# Fitting an antibody Fv to a Fulvivirga DUF6686 protein

This site poses a problem of mixed chemistry. A largely hydrophobic helix runs into a loop containing glycine and proline, beside strands that present charged groups and polar backbone. A binder must cover the greasy surface without leaving buried polar atoms unpartnered.

The target is a DUF6686 family protein from Fulvivirga, possibly a single domain of it: MNCNIETLIVTKNGAITQCRDCQRIGFTFKNLLIGFDPDQFVGFGRFLSRINFEKHCIRHSAKPPYLIINTCHHDIQFALFREEFEEFRDMAQQAKLMLEVLGILGPC

The starting antibody Fv is: VH: QVQLVESGGGLVKPGGSLRLSCAASGFTISNAVMNWVRQAPGKGLEWVGRIYSKGRKYTTDHAAPVKGRFAISRDDSENTLYLQMNSLKTEDTAVYYCTTLLRGYDGKKPTVVDVWGQGTMVTVSS VL: DIQMTQSPSSLSASVGDRVTITCRAGQSIEKLLNWYQQKPGKAPKLLIYAASILLSGVPSRFSGSGSGTDFTLTISSLQREDFATYYCQQFSGLYSFGGGTKVEIK

Co-folded model of the target and the binder:
């Protein structure tokens, strides 16, 4: 039940945390929290880093372009404007980097 | 106030053994990756090895020059890191530091806190 | 293991000078590099982690840059307290340090 939660990154719209007891990573963005195992989190960050917003965004005449990011639940997706996507991607990259600096990413 | 203190250094003959201790205070080592770093007199820093926390099953890695001769262990209940040094050679003569990086905060912003001991001198001489 | 080549091995400079120290990795280490300062008789002290992130409490005259194989530590205006030896350290795999750069005040 009790997790020793440590914060990896905090931004305007979210935070990424890790439970040191079970190693699960919580990624909160706006009002949504997604949990990851460490390997899933690293893979998700790599996926985000490969996205070209201009190439993959949805363009709609009434709204700014936005990008759909899938979650592990097929009925739940993020719809992110450019600045939101950049923050979202950068959060994942910085959290991964913090884990590497601390020496936490190692053999499972 | 976080602190690491090494002990157990001294003079030993080639082929001998020595066990170093590193006691932590002001924080618990249980979630930290712990490192040993050495520095021969007048020379640069050399990484010796590391031991991961319980969440990574206490796995260890060692630098090539000491692999098979040195063993890193920890006792989280005693908040202490150890370095067992066997088959010592004159080139093992150095100040030995224990060190880690901890999570910290600058206000609400996550950062890191580096922690180093003062070092303990190991002299390997006939 | 990843070789770190640090240059120069020593330099002399005056207070107020801009000082640049470089490290080159034998293979890409992305941004997985730290910079340490060590004064005589003391343990090393972390200045910069992850190539460019300044540790809290370190003066803003210190900066780091680089990614991949080439990295630079810059002191924009050298102060008397900056007399020390500086080391880069990679953490991409098994850790390793550069050979160090001794900075002497003229």
């Amino acid at each position: 039940m009790n997790c020793n939660i440590e914060t990896l990154i905090v931004t305007k719209n979210g935070a990424i945390t890790q439970c040191r007891d079970c190693q699960r990573i919580g990624f909160t963005f706006k009002n949504l929290l997604i949990g990851f195992d460490p390997d899933q989190f690293v893979g998700f960050g790599r996926f985000l880093s490969r996205i070209n917003f201009e190439k993959h965004c949805i363009r709609h005449s009434a709204k700014p372009p936005y990008l759909i990011i899938n979650t592990c639940h097929h009925d739940i997706q993020f719809a992110l404007f450019r600045e939101e996507f950049e923050e979202f991607r950068d959060m994942a990259q910085q959290a991964k980097l913090m884990l590497e600096v601390l020496g936490i990413l190692g053999p499972c | 106030q976080v602190q690491l203190v090494e002990s157990g250094g001294g003079l030993v003959k080639p082929g001998g053994s020595l066990r170093l201790s590193c006691a932590a205070s002001g924080f618990t080592i249980s979630n930290a990756v712990m490192n040993w770093v050495r520095q021969a007199p007048g020379k640069g820093l050399e990484w010796v090895g590391r031991i991961y926390s319980k969440g990574r099953k206490y796995t260890t890695d060692h630098a090539a020059p000491v692999k098979g001769r040195f063993a890193i262990s920890r006792d989280d209940s005693e908040n202490t890191l150890y370095l067992q040094m066997n088959s010592l050679k004159t080139e093992d003569t150095a100040v030995y530091y224990c060190t880690t990086l901890l999570r910290g905060y600058d206000g609400k912003k996550p950062t890191v806190v580096d922690v180093w001991g003062q070092g303990t001198m190991v002299t390997v001489s006939s | 293991d990843i070789q770190m080549t640090q240059s120069p091995s020593s330099l002399s400079a005056s207070v107020g000078d801009r000082v640049t120290i470089t490290c080159r990795a034998g293979q890409s280490i992305e941004k997985l590099l730290n910079w340490y300062q060590q004064k005589p008789g003391k343990a090393p002290k972390l200045l910069i982690y992850a190539a460019s992130i300044l540790l809290s409490g370190v003066p803003s005259r210190f900066s780091g840059s680089g990614s991949g194989t080439d990295f630079t530590l810059t002191i924009s205006s050298l102060q008397r307290e900056d007399f020390a030896t500086y080391y880069c350290q990679q953490f991409s795999g098994l850790y390793s340090f550069g050979g160090g750069t001794k900075v002497e005040i003229k």

All structures and binding outcomes here are model predictions, not measurements. Numbering is sequential along each chain. Binder residues are labelled heavy or light, and unlabelled residues belong to the target. Each variant is compared with the working design, the best so far.

## Heavy Y52H and light L32D

Heavy Tyr52 rests against Gly106 and Pro107, and light Leu32 against Glu100. With both replaced, the modelled interface deteriorates sharply. No reliable binding pose emerges. Histidine offers less ring surface and aspartate may repel Glu100, but either change could be responsible.

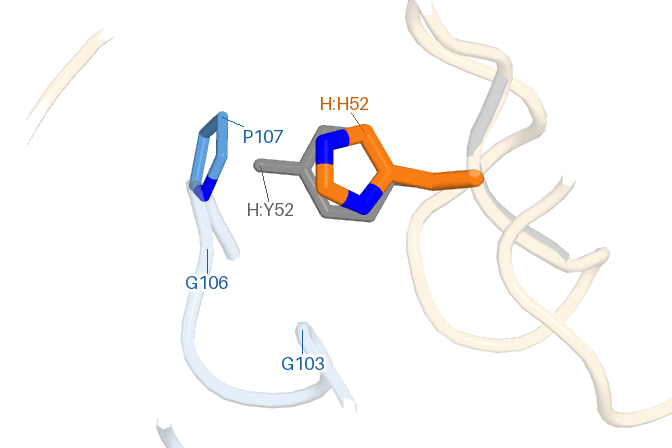
Heavy Y52H, overlaid on the earlier pose near Gly106 and Pro107, with the old side chain gray, the new one orange and target residues blue. In every panel, a dashed line is a polar contact in that particular model; the discussion ignores those that don't recur across predictions.

## Light Y49N

Light Tyr49, a framework residue, lies against Val101 on the target helix. Asparagine here is expected to reduce affinity. It still reaches Val101, but a small amide probably covers this hydrophobic surface less well than a ring.

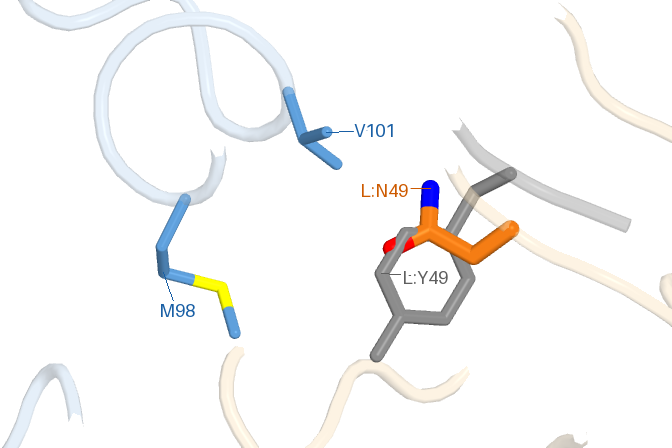
Light Y49N beside Met98 and Val101.

## Heavy P110E

Heavy Pro110, in CDR-H3, sits along the strand residues Thr7, Leu8 and Ile9. With glutamate, predicted affinity is about the same, and proline stays. Glutamate only grazes the strand, while heavy Arg103 loses its Glu6 salt bridge and heavy Tyr105 its Thr7 backbone hydrogen bond. Why these losses cost so little is unclear.

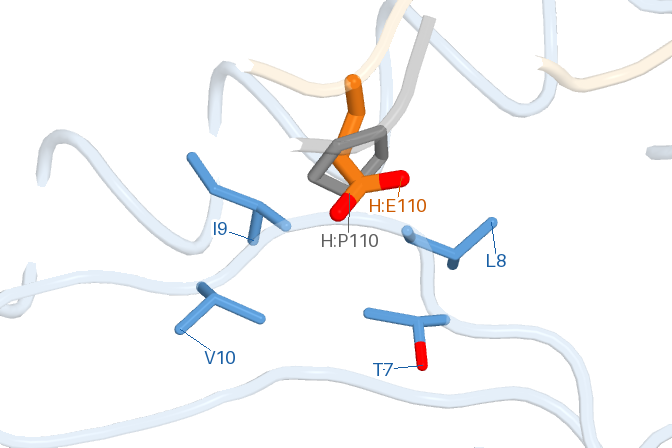
Heavy P110E along Thr7, Leu8, Ile9 and Val10.

## Heavy N31A

Heavy Asn31 touches Arg20. Trimming it to alanine leaves the modelled interface about as good, and the change is not kept. Alanine makes no lasting contact, suggesting that asparagine contributes little.

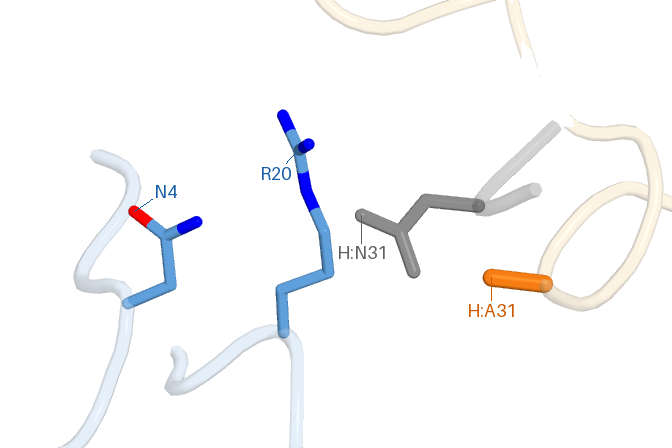
Heavy N31A near Asn4 and Arg20.

## Heavy G55A and heavy L101K

Heavy Gly55 skims Gln23, while heavy Leu101 meets Val101. The modelled interface improves, and this variant becomes the working design. Heavy Ala55 settles against Gln23, heavy Lys101 keeps the Val101 contact, and heavy Val112 now reaches Val101 too. The added methyl may fill a gap, and lysine's hydrocarbon stem may stand in for leucine, but their contributions cannot be separated.

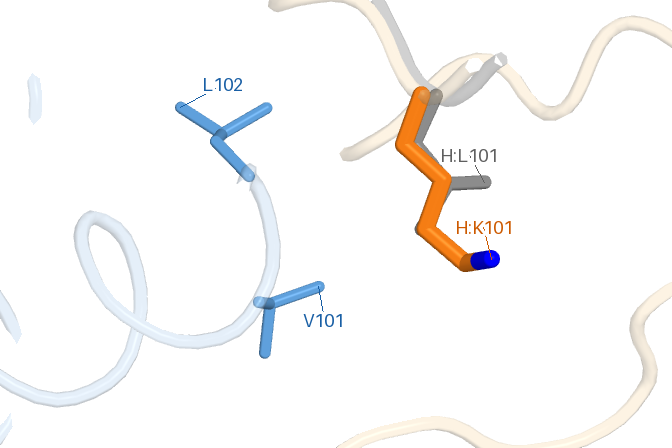
Heavy L101K beside Val101 and Leu102.

## Light Y49F

This change removes the hydroxyl from light Tyr49, whose partner is Val101. It is expected to reduce affinity, so tyrosine stays. Phenylalanine touches both Met98 and Val101, so the contacts do not explain the result. The hydroxyl may suit a partly solvated edge.

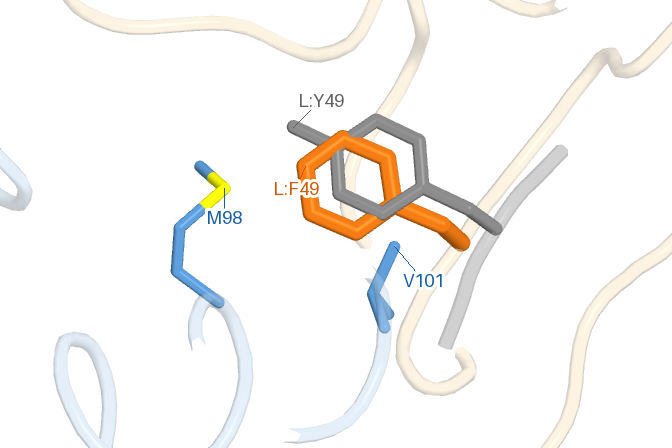
Light Y49F beside Met98 and Val101.

## Heavy R56H and light A50M

In the working design, heavy Arg56 hydrogen-bonds to the Leu105 backbone and light Ala50 touches Leu97. Predicted affinity hardly moves, and neither change is kept. Heavy His56 bonds to the Ile104 backbone and meets Gly106 and Pro107, while light Met50 spans Leu97 and Met98. Heavy Val112 loses Val101, so gains and losses may cancel.

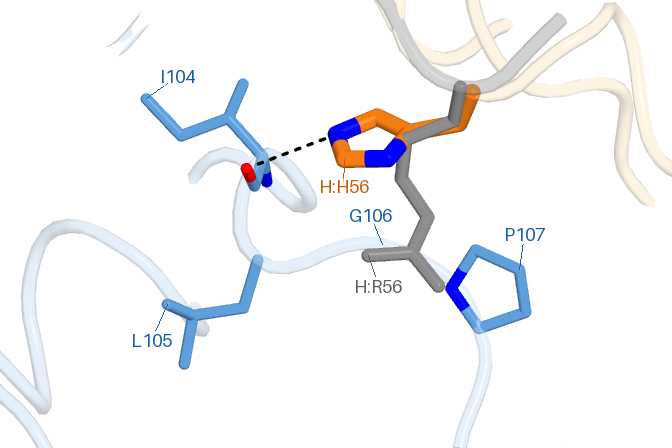
Heavy R56H along Ile104, Leu105, Gly106 and Pro107.

## Heavy V112L and light Y49L

Heavy Val112 contacts Met98 and Val101, sharing the latter with light Tyr49. Leucine at both positions is expected to reduce affinity greatly. Both leucines touch Val101, but heavy Leu112 misses Met98. Shape seems to matter beyond hydrophobicity, though neither change is isolated.

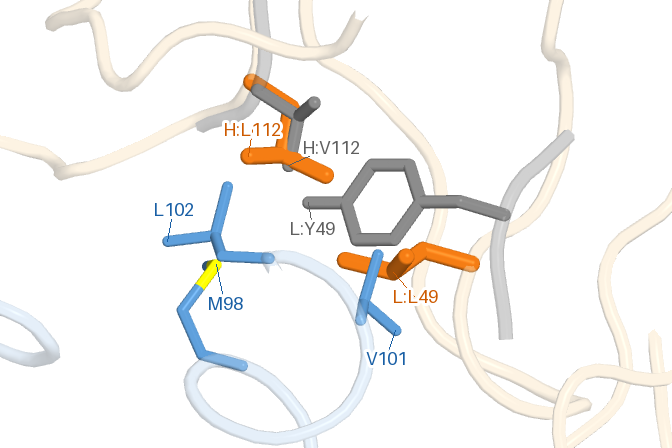
Heavy V112L and light Y49L around Met98, Val101 and Leu102.

## Heavy T59W and heavy R103F

Heavy Thr59 has no regular target partner. Heavy Arg103 forms a salt bridge with Glu6, hydrogen-bonds to Gln18 and touches Leu102. Together these changes are expected to enhance affinity, and both join the working design.

Heavy Trp59 lies against Pro107, and heavy Phe103 nestles among Glu6, Leu8, Leu102 and Ile104. Heavy Tyr105 gains a hydrogen bond to Glu6, while heavy Arg56 loses its bond to Leu105. Burying nonpolar surface probably outweighs the lost polar bonds, although neither ring can claim sole credit.

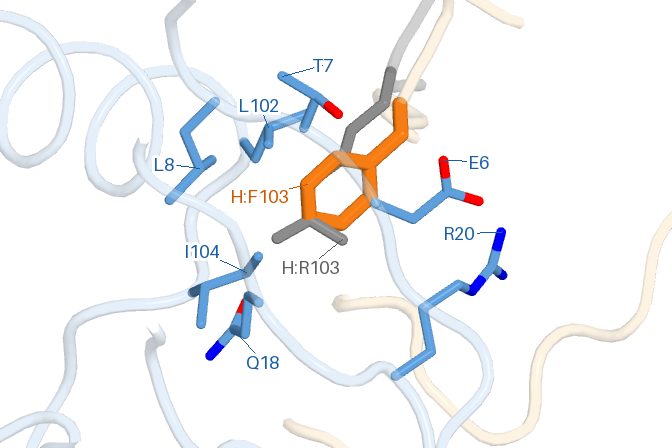
Heavy R103F among Glu6, Leu8, Gln18, Leu102 and Ile104.

## Light L32N and light A50Y

Light Leu32 leans on Glu100, and light Ala50 on Leu97. The modelled interface deteriorates severely, and the variant is dropped. Light Asn32 only brushes Glu100, while light Tyr50 reaches Leu97 and Val101. Heavy Phe103 loses Ile104 and heavy Tyr105 its Glu6 bond, suggesting that the pair shifts the whole fit.

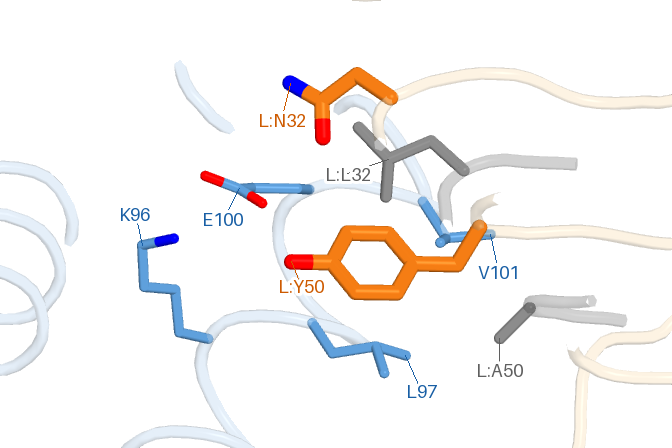
Light A50Y and light L32N beside Leu97, Glu100 and Val101.

## Heavy N31D and heavy Y105R

Heavy Asn31 touches Arg20, while heavy Tyr105 rests on Thr7 and hydrogen-bonds to its backbone and to Glu6. This pair is expected to reduce affinity and is set aside. Heavy Asp31 bonds to Arg20 through its backbone, and heavy Arg105 bonds only to Thr7. Losing the ring and the Glu6 bond is a plausible cause, though not isolated.

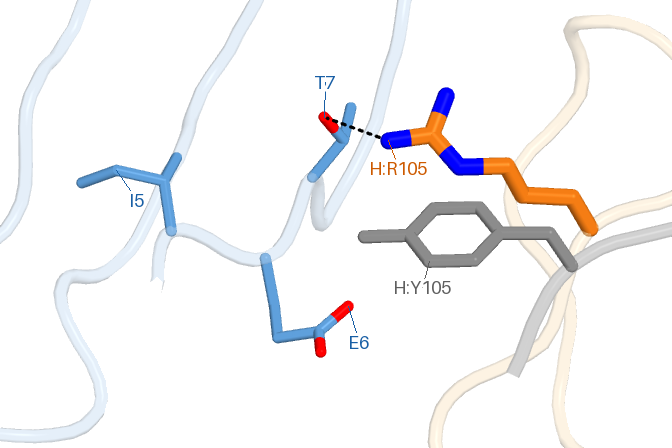
Heavy Y105R near Ile5, Glu6 and Thr7.

## Light A50V

Light Ala50 presents a methyl group to Leu97. With valine, the modelled interface deteriorates, so alanine remains. The Leu97 contact persists, but heavy Val112 loses Val101. Since flexible methionine was tolerated in a pair, branching near the backbone may matter more than size.

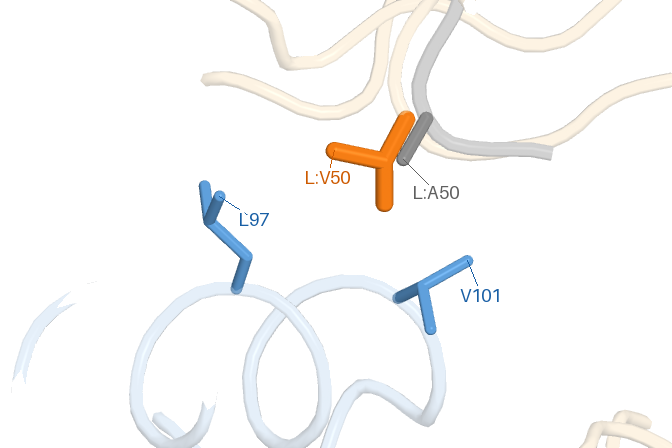
Light A50V beside Leu97 and Val101.

## Heavy L102D

Heavy Leu102 makes only glancing contact with the target's own Leu102. Aspartate is expected to enhance affinity and enters the working design. It forms a salt bridge with Arg20, probably turning an underused hydrophobic position into a useful charge pair. Heavy Val33 also regains Gly103, while heavy Lys101 loosens against the helix.

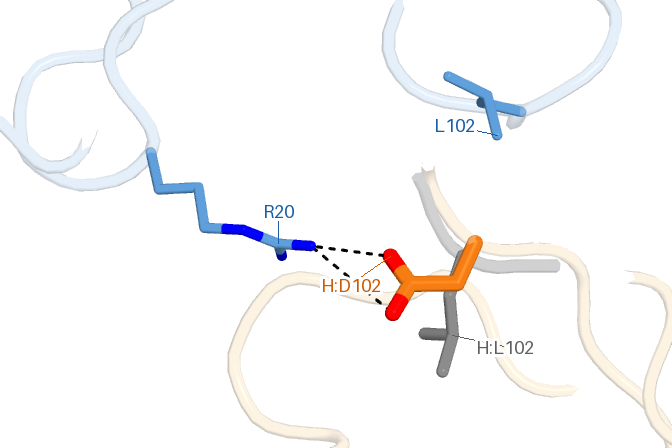
Heavy L102D near the target's Arg20 and Leu102.

## Heavy V33Q and light Y49W

Heavy Val33 meets Gly103, and light Tyr49 now covers Met98 and Val101. The modelled interface holds roughly level, and the working design stands. Heavy Gln33 keeps Gly103, while light Trp49 extends to Leu97. Like tyrosine, tryptophan combines a ring with a polar group, which may explain why it is tolerated.

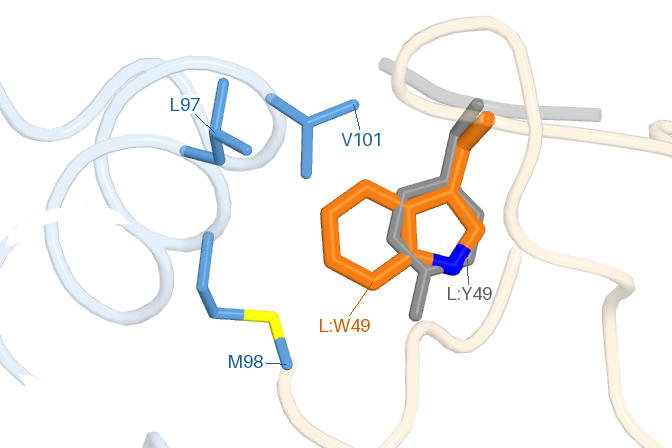
Light Y49W over Leu97, Met98 and Val101.

## Light A50Y

Light Ala50, against Leu97, now becomes tyrosine on its own. The modelled interface deteriorates sharply, and the change is discarded. The ring adds Val101, but heavy Val33 loses Gly103, heavy Arg56 loses Gly106 and heavy Tyr105 loses its Glu6 bond. A rigid wedge here probably displaces the heavy chain, which could also explain the earlier paired result.

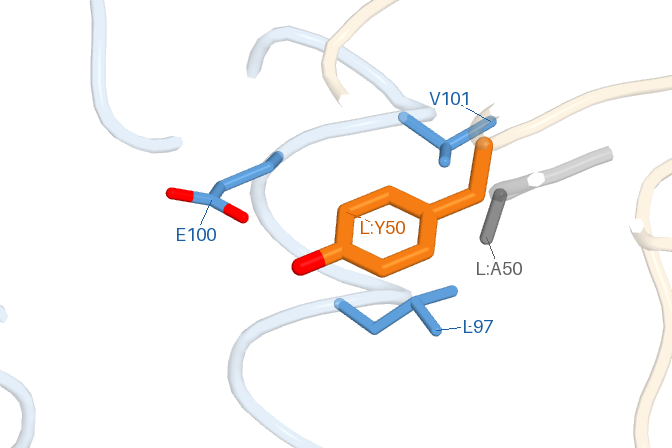
Light A50Y beside Leu97, Glu100 and Val101.

## Heavy K101M and heavy F103A

Heavy Lys101 lightly brushes Val101 and Leu102, while heavy Phe103 contacts Glu6, Leu8, Arg20, Leu102 and Ile104. The variant is expected to reduce affinity greatly and is not kept. Heavy Met101 meets Val101, but heavy Ala103 retains only Glu6, and heavy Tyr105 detaches from Glu6 and Thr7. The vacated pocket is the likelier cause, though methionine may contribute.

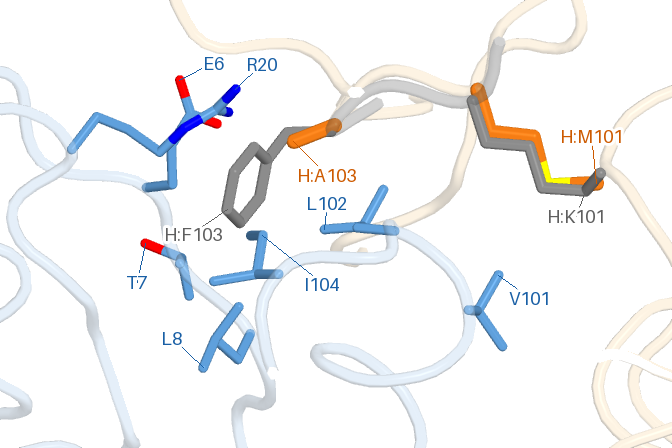
Heavy F103A and heavy K101M near Glu6, Leu8, Arg20, Val101, Leu102 and Ile104.

## Heavy Y52I and heavy V112M

Heavy Tyr52 covers Gly106 and Pro107, and heavy Val112 contacts Met98 and Val101. Replacing both makes the modelled interface deteriorate drastically, and the variant is dropped. The model cannot place it with confidence. Both variants lacking heavy Tyr52 behave this way, hinting that its ring anchors the loop, but each carries a second change.

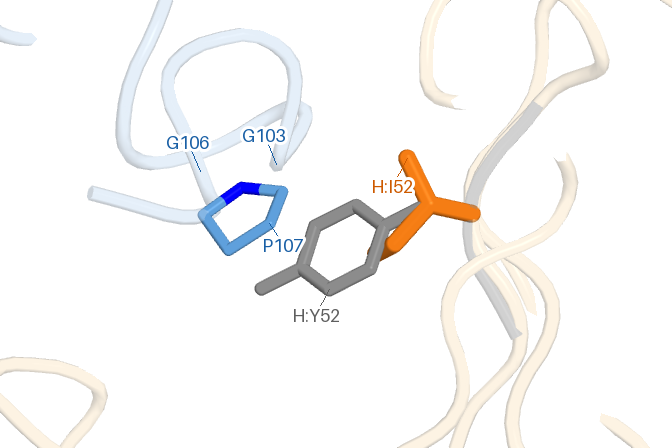
Heavy Y52I, overlaid on the earlier pose near Gly103, Gly106 and Pro107.

## What this target wants from a binder

The best design carries heavy G55A, T59W, L101K, L102D and R103F. Its interface is confidently modelled, and its predicted affinity is far better than at the start.

Its sequence is: VH: QVQLVESGGGLVKPGGSLRLSCAASGFTISNAVMNWVRQAPGKGLEWVGRIYSKARKYWTDHAAPVKGRFAISRDDSENTLYLQMNSLKTEDTAVYYCTTKDFGYDGKKPTVVDVWGQGTMVTVSS VL: DIQMTQSPSSLSASVGDRVTITCRAGQSIEKLLNWYQQKPGKAPKLLIYAASILLSGVPSRFSGSGSGTDFTLTISSLQREDFATYYCQQFSGLYSFGGGTKVEIK

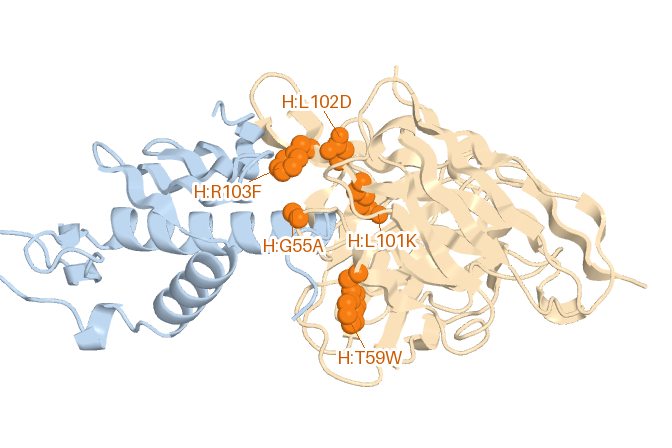
The final complex, with the target pale blue, the binder pale orange and side chains that differ from the start as orange spheres.

The predictions favor aromatic side chains on both sides of the site. Heavy Tyr52 and Trp59 cover Pro107, heavy Phe103 fills the space by Leu8, Leu102 and Ile104, and heavy Tyr105 engages Glu6 and Thr7. Nearby, they favor an acid at heavy 102 to pair with Arg20. Heavy Ala55 and Lys101 are supported only as a pair.

Along the helix, they favor a close nonpolar fit from heavy Val112, light Leu32 and light Ala50, with a polar aromatic at light 49. Heavy 31 and 110 appear more forgiving. The predictions argue against branched or rigid bulk at light 50, and more tentatively against shrinking heavy Phe103, replacing heavy Tyr52, Tyr105 or Val112, or making light 32 small and polar. Extra local contact is not enough if the rest of the modelled interface shifts to accommodate it.